Side-chain packing and strand pairing in a minibinder for a bacterial VOC family protein

An exposed β-strand poses a particular chemical problem: its backbone hydrogen-bonds readily to water, so a binder must replace those bonds while fitting the surrounding side chains. The site studied here, on a bacterial VOC family protein, combined such a strand with hydrophobic and polar neighbours. All structures and binding effects were predicted computationally, and none is an experimental finding.

Target sequence: MLEHVSLRCSDVAASRKFYEKALAPLGYRVTQDYPEAVGFMEGGHTSFWVSKGDVGTPTHIAFLAKDRKAVDAFHRAALEAGGKDHGAPGLRDYSPTYYAAFVLDPDGHNMEAVTFVRGSAPRKKTAAKKTAAKKAGARKARASKARPKAKRAAKRA

Starting 63-residue binder: QNYILKEKVYESKNVTVDAALSKNGRATFIINKGGTQIIIVGVATKEEFKEYAEELRKIAESQ

In silico complex, binder last:
């Protein structure tokens, strides 16, 4: 069983900047910073490394996220950090609960955030919920800014 | 490497899923399918680990 996961990169400084921002919503922080390698920590010990070397064939790594909001935040942060969109946040056909997003890092590595945690659908009853107006929800372009209300319209009345 | 839980979650001719949870809450899932390996890592409680392992088992069985 692996004690940590590592990637090779062509430019450690560029990768450090990317991952520092992209993985922050998942609780990762830089904890070790060397000229040729950077280590990131979640949960009390370093578990992800990026090291200078031959990139070779792009790799695919998935990171657990606490919930769907963290997956959404990962995707937005990774794009803001210069990553390339490789799959917007959403349910995947693998199962009713597999919710994931994908972004390519500076070297073309496919980075995924995934959660199996459903939105807390039933317990609190939808009664308590209306997180209205969160702006960030993915830059759906003008949809949310130009016509913010269309969404709840429709309800058959 | 003091694991709290370690198990072969699923195994068939074409798909295997292995999972481990360490004392400090680090979860690792390794899925091998058709020569491709997918590694999922992160922090999880014991309850979350069990739930995630079960979800991956279901996905693997639906292959």
């Amino acid at each position: 069983m692996l004690e940590h996961v590592s990637l090779r990169c062509s430019d450690v400084a560029a990768s450090r900047k990317f991952y520092e921002k992209a993985l922050a919503p998942l609780g990762y922080r830089v904890t070790q910073d060397y000229p040729e390698a950077v280590g990131f920590m979640e949960g009390g010990h370093t578990s992800f490394w990026v090291s200078k070397g031959d990139v070779g064939t792009p790799t695919h790594i998935a990171f657990l996220a606490k919930d769907r909001k963290a997956v959404d935040a990962f995707h937005r942060a990774a794009l803001e950090a210069g990553g390339k969109d490789h799959g917007a946040p959403g349910l995947r056909d693998y199962s009713p609960t597999y919710y994931a997003a994908f972004v390519l890092d500076p070297d073309g590595h496919n980075m995924e955030a995934v959660t199996f945690v459903r939105g807390s659908a039933p317990r609190k009853k939808t009664a308590a919920k209306k997180t209205a107006a969160k702006k960030a929800g993915a830059r759906k372009a003008r949809a949310s800014k130009a016509r913010p209300k269309a969404k709840r319209a429709a309800k058959r009345a | 490497q003091n694991y709290i839980l370690k198990e072969k979650v699923y195994e068939s001719k074409n798909v295997t899923v292995d999972a481990a949870l360490s004392k400090n809450g680090r979860a690792t899932f390794i899925i091998n399918k058709g020569g491709t390996q997918i590694i999922i890592v992160g922090v999880a409680t014991k309850e979350e680990f069990k739930e995630y392992a079960e979800e991956l088992r279901k996905i693997a069985e639906s292959q």

Initially, binder strand 4 paired through Ile39 and Val41 with target Ala62 and Leu64. The binder's helix lay against target Leu64, Phe116 and the loop around Tyr94, while binder Asn24 and Arg26 reached target His45. All mutations below were made in the binder.

(1) With Ala19Arg/Ile30Met in place, the binder was predicted to underperform the starting design by a wide margin. Neither original residue, in strands 2 and 3, touched the target steadily, and the variant had no reliable pose. The binder's own fold may have been disturbed.

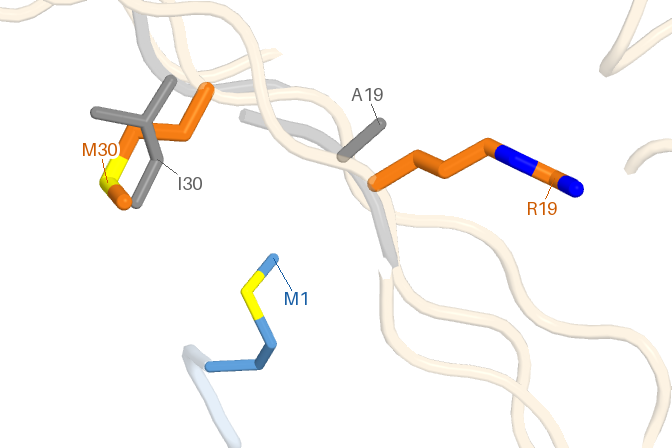
Ala19Arg/Ile30Met near target Met1, with old side chains gray, new ones orange and target residues blue. Each close-up shows one of several predicted models, with close polar atoms joined by dashes; some don't hold up in repeat predictions, and the text doesn't count them.

(2) Thr28Leu/Val41Ile was examined next, and it enhanced predicted binding. In strand 3, Thr28 had grazed target Leu2, whereas leucine packed against target Met1. Ile41 kept valine's backbone bonds and contact with target Phe63, and also reached target Val5. Added hydrophobic contact plausibly outweighed the lost bond between binder Asn24 and target His45. The pair was carried forward.

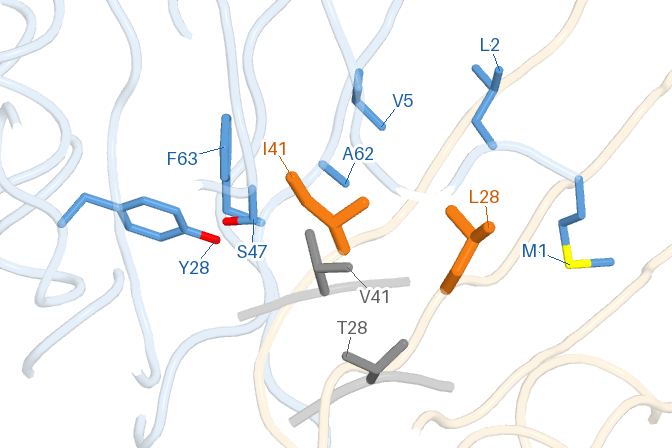
Thr28Leu/Val41Ile with target Met1, Leu2, Val5 and Phe63.

(3) Applied to the running best, Arg26Gln was about neutral for modelled binding. This strand 3 residue exchanged packing on target His45 for a hydrogen bond to the target Glu42 backbone, and binder Asn24 regained its bond to His45. These changes may have balanced out; arginine stayed.

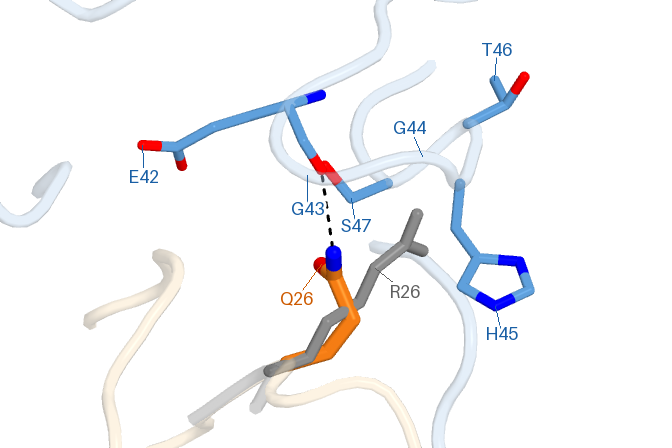
Arg26Gln beside target Glu42, His45 and Ser47.

(4) When introduced, Asp18Arg/Ile40Val/Glu55Gln had little predicted effect and was not kept. Position 18 remained out of contact, and Val40 covered target Ala62 and Leu64 as isoleucine had. In the helix, Gln55 preserved glutamate's hydrogen bond to target Thr97 and packing on Phe116, suggesting that neither required a charge.

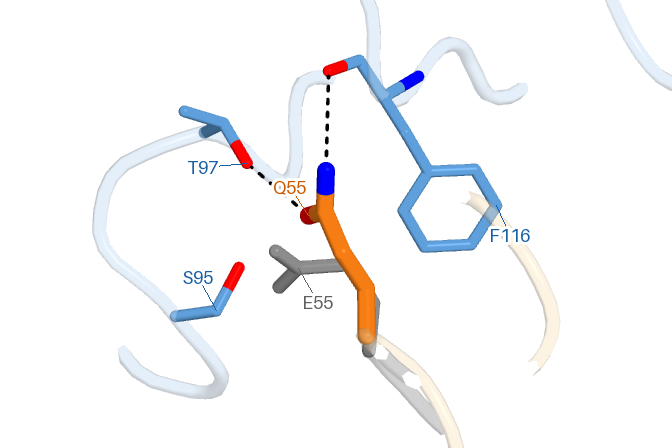
Glu55Gln with target Ser95, Thr97 and Phe116.

(5) Val43Leu seemed to help binding in the prediction and joined the running best. Both residues packed against target Glu42 from strand 4. Leucine's longer reach may have suited the aliphatic part of that glutamate, although no new partner appeared to explain the gain.

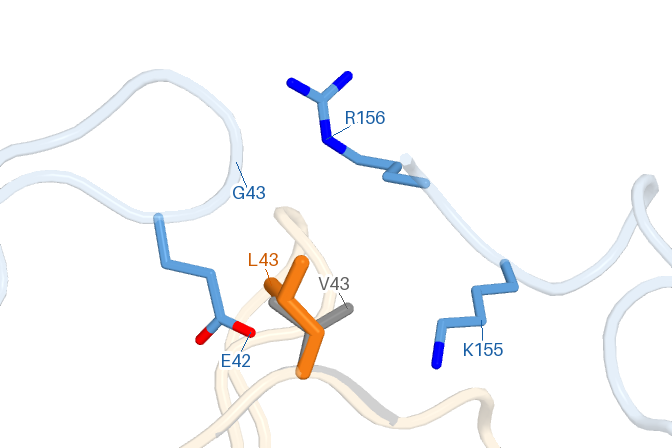
Val43Leu near target Glu42 and Gly43, with the old binder superposed on the new pose.

(6) With Leu28Met/Ile41Pro, the binder was expected to fall far short of the running best, and no dependable pose emerged. Leu28 had only brushed target Met1, but Ile41 had bonded to the backbone of target Ala62 and Leu64. Proline lacks an amide hydrogen, making it the likelier cause.

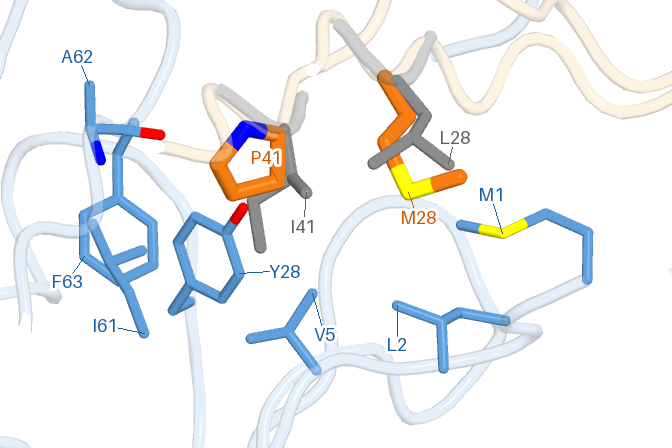
Leu28Met/Ile41Pro placed on the earlier pose, near target Met1, Val5, Ala62 and Phe63.

(7) The next variant carried Gly42Met/Glu47Gln, which greatly diminished predicted binding and left the pose uncertain. Binder Gly42, in strand 4, had lain lightly against target Tyr28, Glu42 and Leu64, while helical Glu47 had no steady partner. There may have been no room for methionine.

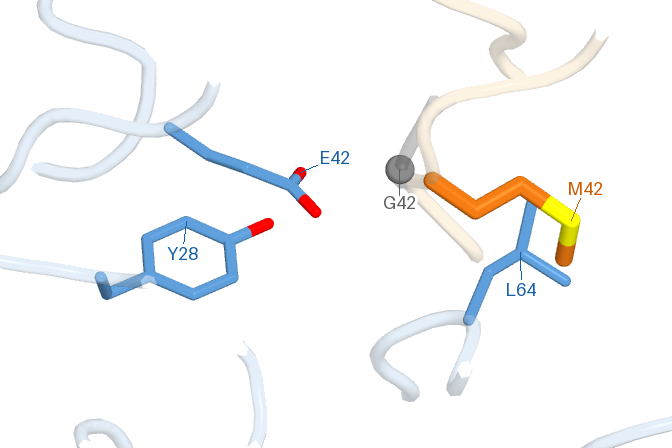
Gly42Met placed on the earlier pose, among target Tyr28, Glu42 and Leu64.

(8) Applied to the running best, Ile39Phe/Ala44Val/Tyr52Phe disfavored modelled binding. Phe39 packed on target Leu2 and Val5 but lost isoleucine's backbone bond to target His60, perhaps because the ring displaced the strand. Loop residue Val44 newly grazed target Leu64, and Phe52 kept tyrosine's contacts with target Leu64 and Phe116.

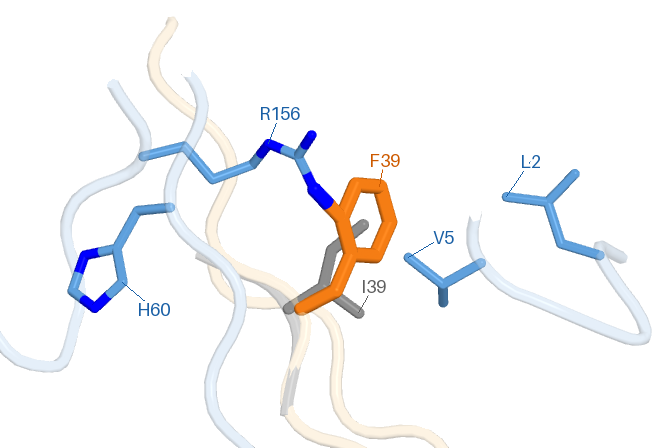
Ile39Phe with target Leu2, Val5 and His60.

(9) Introducing Ile38Met left predicted binding essentially unchanged, and the running best stood. Both side chains rested on target His60, so this strand 4 position apparently tolerated an unbranched hydrophobic residue.

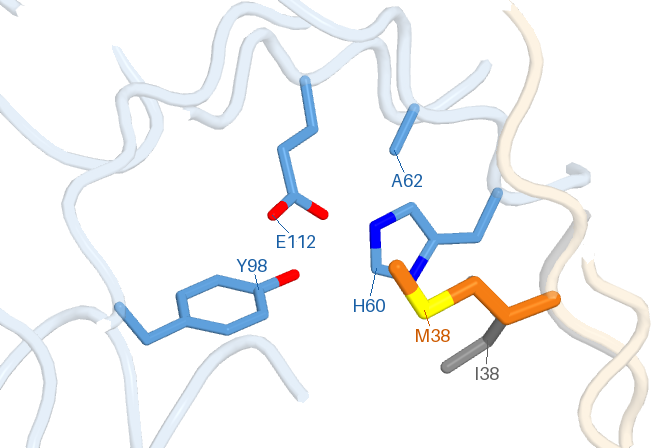
Ile38Met near target His60, Tyr98 and Glu112.

(10) Gln1His/Glu48Tyr seemed, by computation, to hurt binding severely. The binder's first residue traded a faint contact with target Met1 for one with Glu3, and helical position 48 remained out of contact. Binder Arg26 and Leu43 gained hydrogen bonds, but Ile39 lost its backbone bond to target His60.

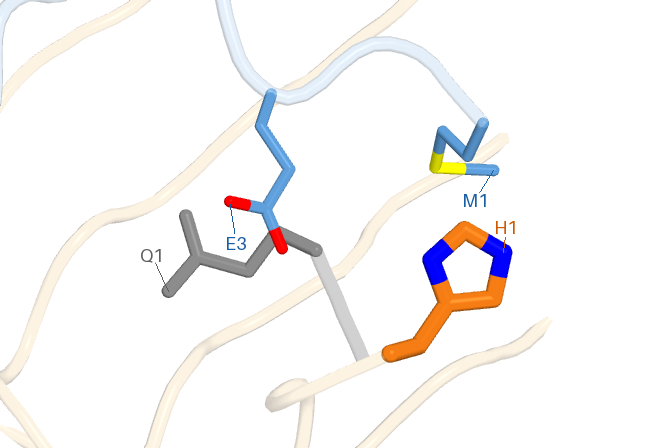
Gln1His near target Met1 and Glu3.

(11) With Gln1His/Glu48Ile, the binder was predicted to trail the running best by far. Neither new residue touched the target steadily, and the bond from binder Ile39 to target His60 again disappeared despite gains elsewhere. The contacts did not explain so large a loss, and the effects of His1 and of removing Glu48 could not be separated.

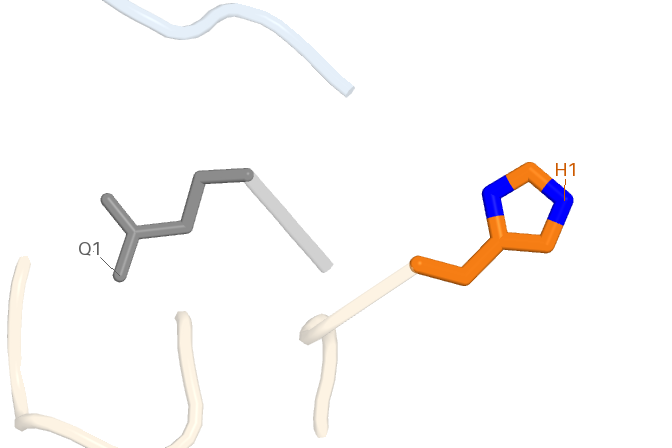
Gln1His, with the old binder superposed on the new pose and no target residue close enough to draw.

(12) Gly42Pro/Glu48Val was then examined, and computed binding was sharply diminished. Pro42 packed on target Glu42, which glycine had merely brushed, while Val48 made no steady contact. The pose shifted: binder Gln37 engaged target His60 and Tyr98, but Ile39 lost its backbone bonds to target His60 and Ala62. Proline probably distorted the pairing strand.

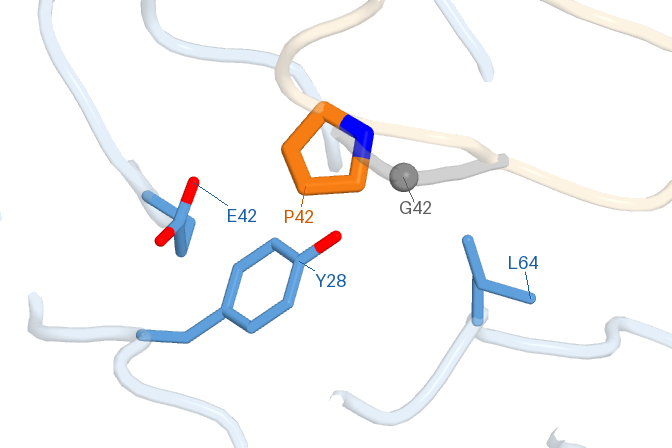
Gly42Pro among target Tyr28, Glu42 and Leu64.

(13) Applied to the running best, Ile38Val/Ile40Val/Ala44Val favored predicted binding and was adopted. The shorter residues at 38 and 40 retained their packing on target His60, Ala62 and Leu64, and Val44 just reached Leu64. Binder Leu43 gained a backbone hydrogen bond to target Glu42, while Arg26 left target His45. Compact, strand-favoring valines may have seated the binder better, though no single mutation could be credited.

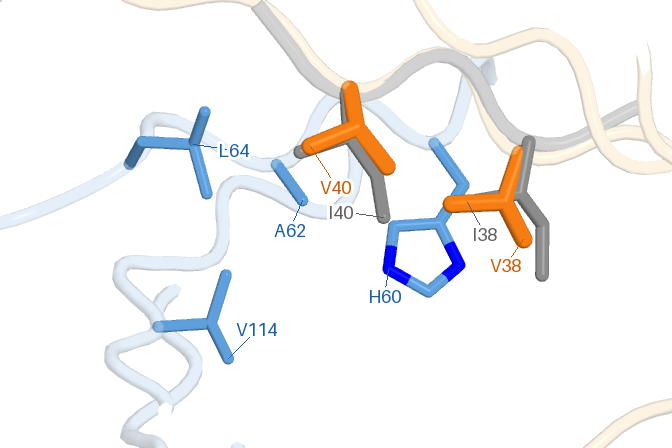
Ile38Val/Ile40Val with target His60, Ala62, Leu64 and Val114.

(14) When introduced, Leu28Thr/Ile41Val/Leu43Val, which restored the starting residues, impaired modelled binding. Thr28 replaced light hydrophobic contacts with a hydrogen bond to the target Leu2 backbone, and Val43 added packing on target His45. Val41, however, no longer reached target Ile61. The result was consistent with a collective preference for the larger hydrophobic residues.

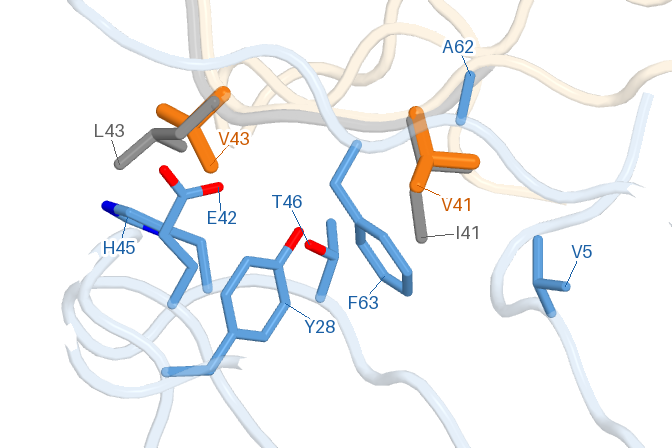
Ile41Val/Leu43Val with target Val5, Glu42, His45 and Phe63.

(15) Gly42Pro alone seemed to hurt predicted binding badly, and no trustworthy pose was found. Replacing the binder's glycine was thus sufficient for a large loss. As with methionine, crowding against target Tyr28, Glu42 and Leu64 was plausible, here compounded by a constrained backbone.

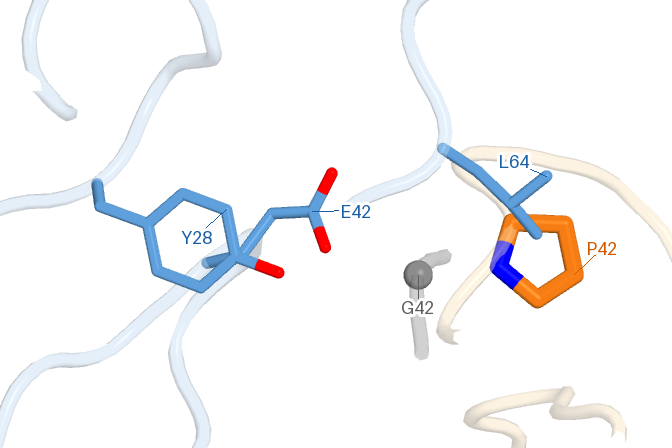
Gly42Pro placed on the earlier pose, among target Tyr28, Glu42 and Leu64.

(16) With Ile39Leu in place, the binder was expected roughly to match the running best, which was retained. Leucine preserved the packing on target Val5 and the backbone bonds to target His60 and Ala62, suggesting that either isomer fitted.

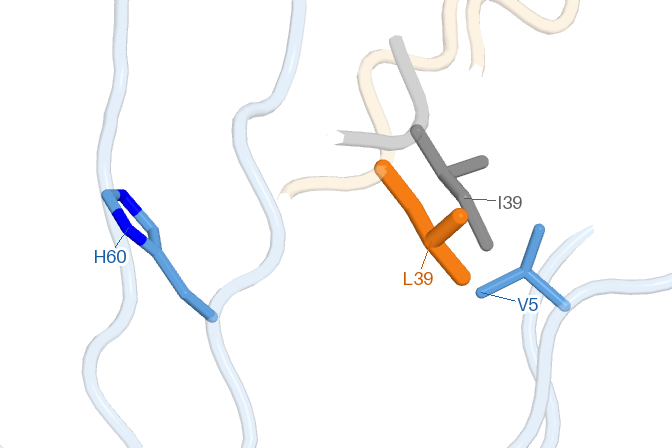
Ile39Leu with target Val5 and His60.

(17) Asn24Gln/Gln37Asn/Val38His was examined, and it diminished predicted binding. Gln24 still packed on target His45 but lacked asparagine's hydrogen bond, and Asn37 lost a slight contact with target His60. His38 added hydrogen bonds to target His60 and Glu112, yet neighbouring Ile39 lost its backbone bond to His60 and its packing on target Val5. The new polar contacts apparently did not compensate.

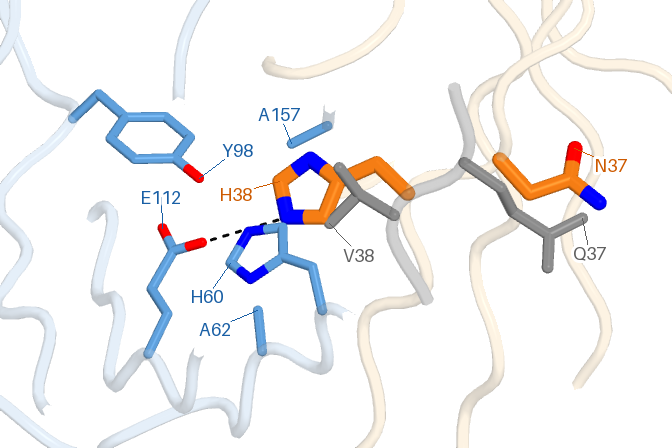
Gln37Asn/Val38His near target His60, Tyr98 and Glu112.

The best design overall was variant 13, combining Thr28Leu/Ile38Val/Ile40Val/Val41Ile/Val43Leu/Ala44Val. It was predicted to bind far better than the starting design, with a confidently modelled interface.

Final sequence: QNYILKEKVYESKNVTVDAALSKNGRALFIINKGGTQVIVIGLVTKEEFKEYAEELRKIAESQ

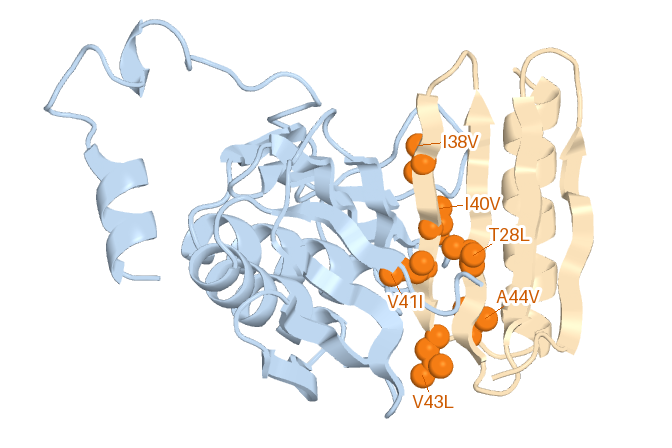
The final complex, with the target pale blue, the binder pale orange and side chains that differ from the start as orange spheres.

The predictions favored a binder whose residues 39 and 41 kept their backbone pairing with target His60, Ala62 and Leu64. Side chains along this strand were best aliphatic: valine at 38 and 40, isoleucine or leucine at 39, isoleucine at 41 against target Val5, Ile61 and Phe63, and leucine at 43 against target Glu42. Binder position 42 was best left as glycine, while Leu28 and Val44 were supported only in combination with other mutations. Binder Tyr52, Glu55, Leu56 and Ile59 covered the target surface around Phe116 and Tyr94 to Tyr98, and polar Asn24 and Arg26 met target His45 and Glu3, although most of these positions were little tested. The predictions argued against proline in the pairing strand, added contacts that came at the cost of the backbone bond to target His60, and the assumption that residues outside the interface could be changed freely.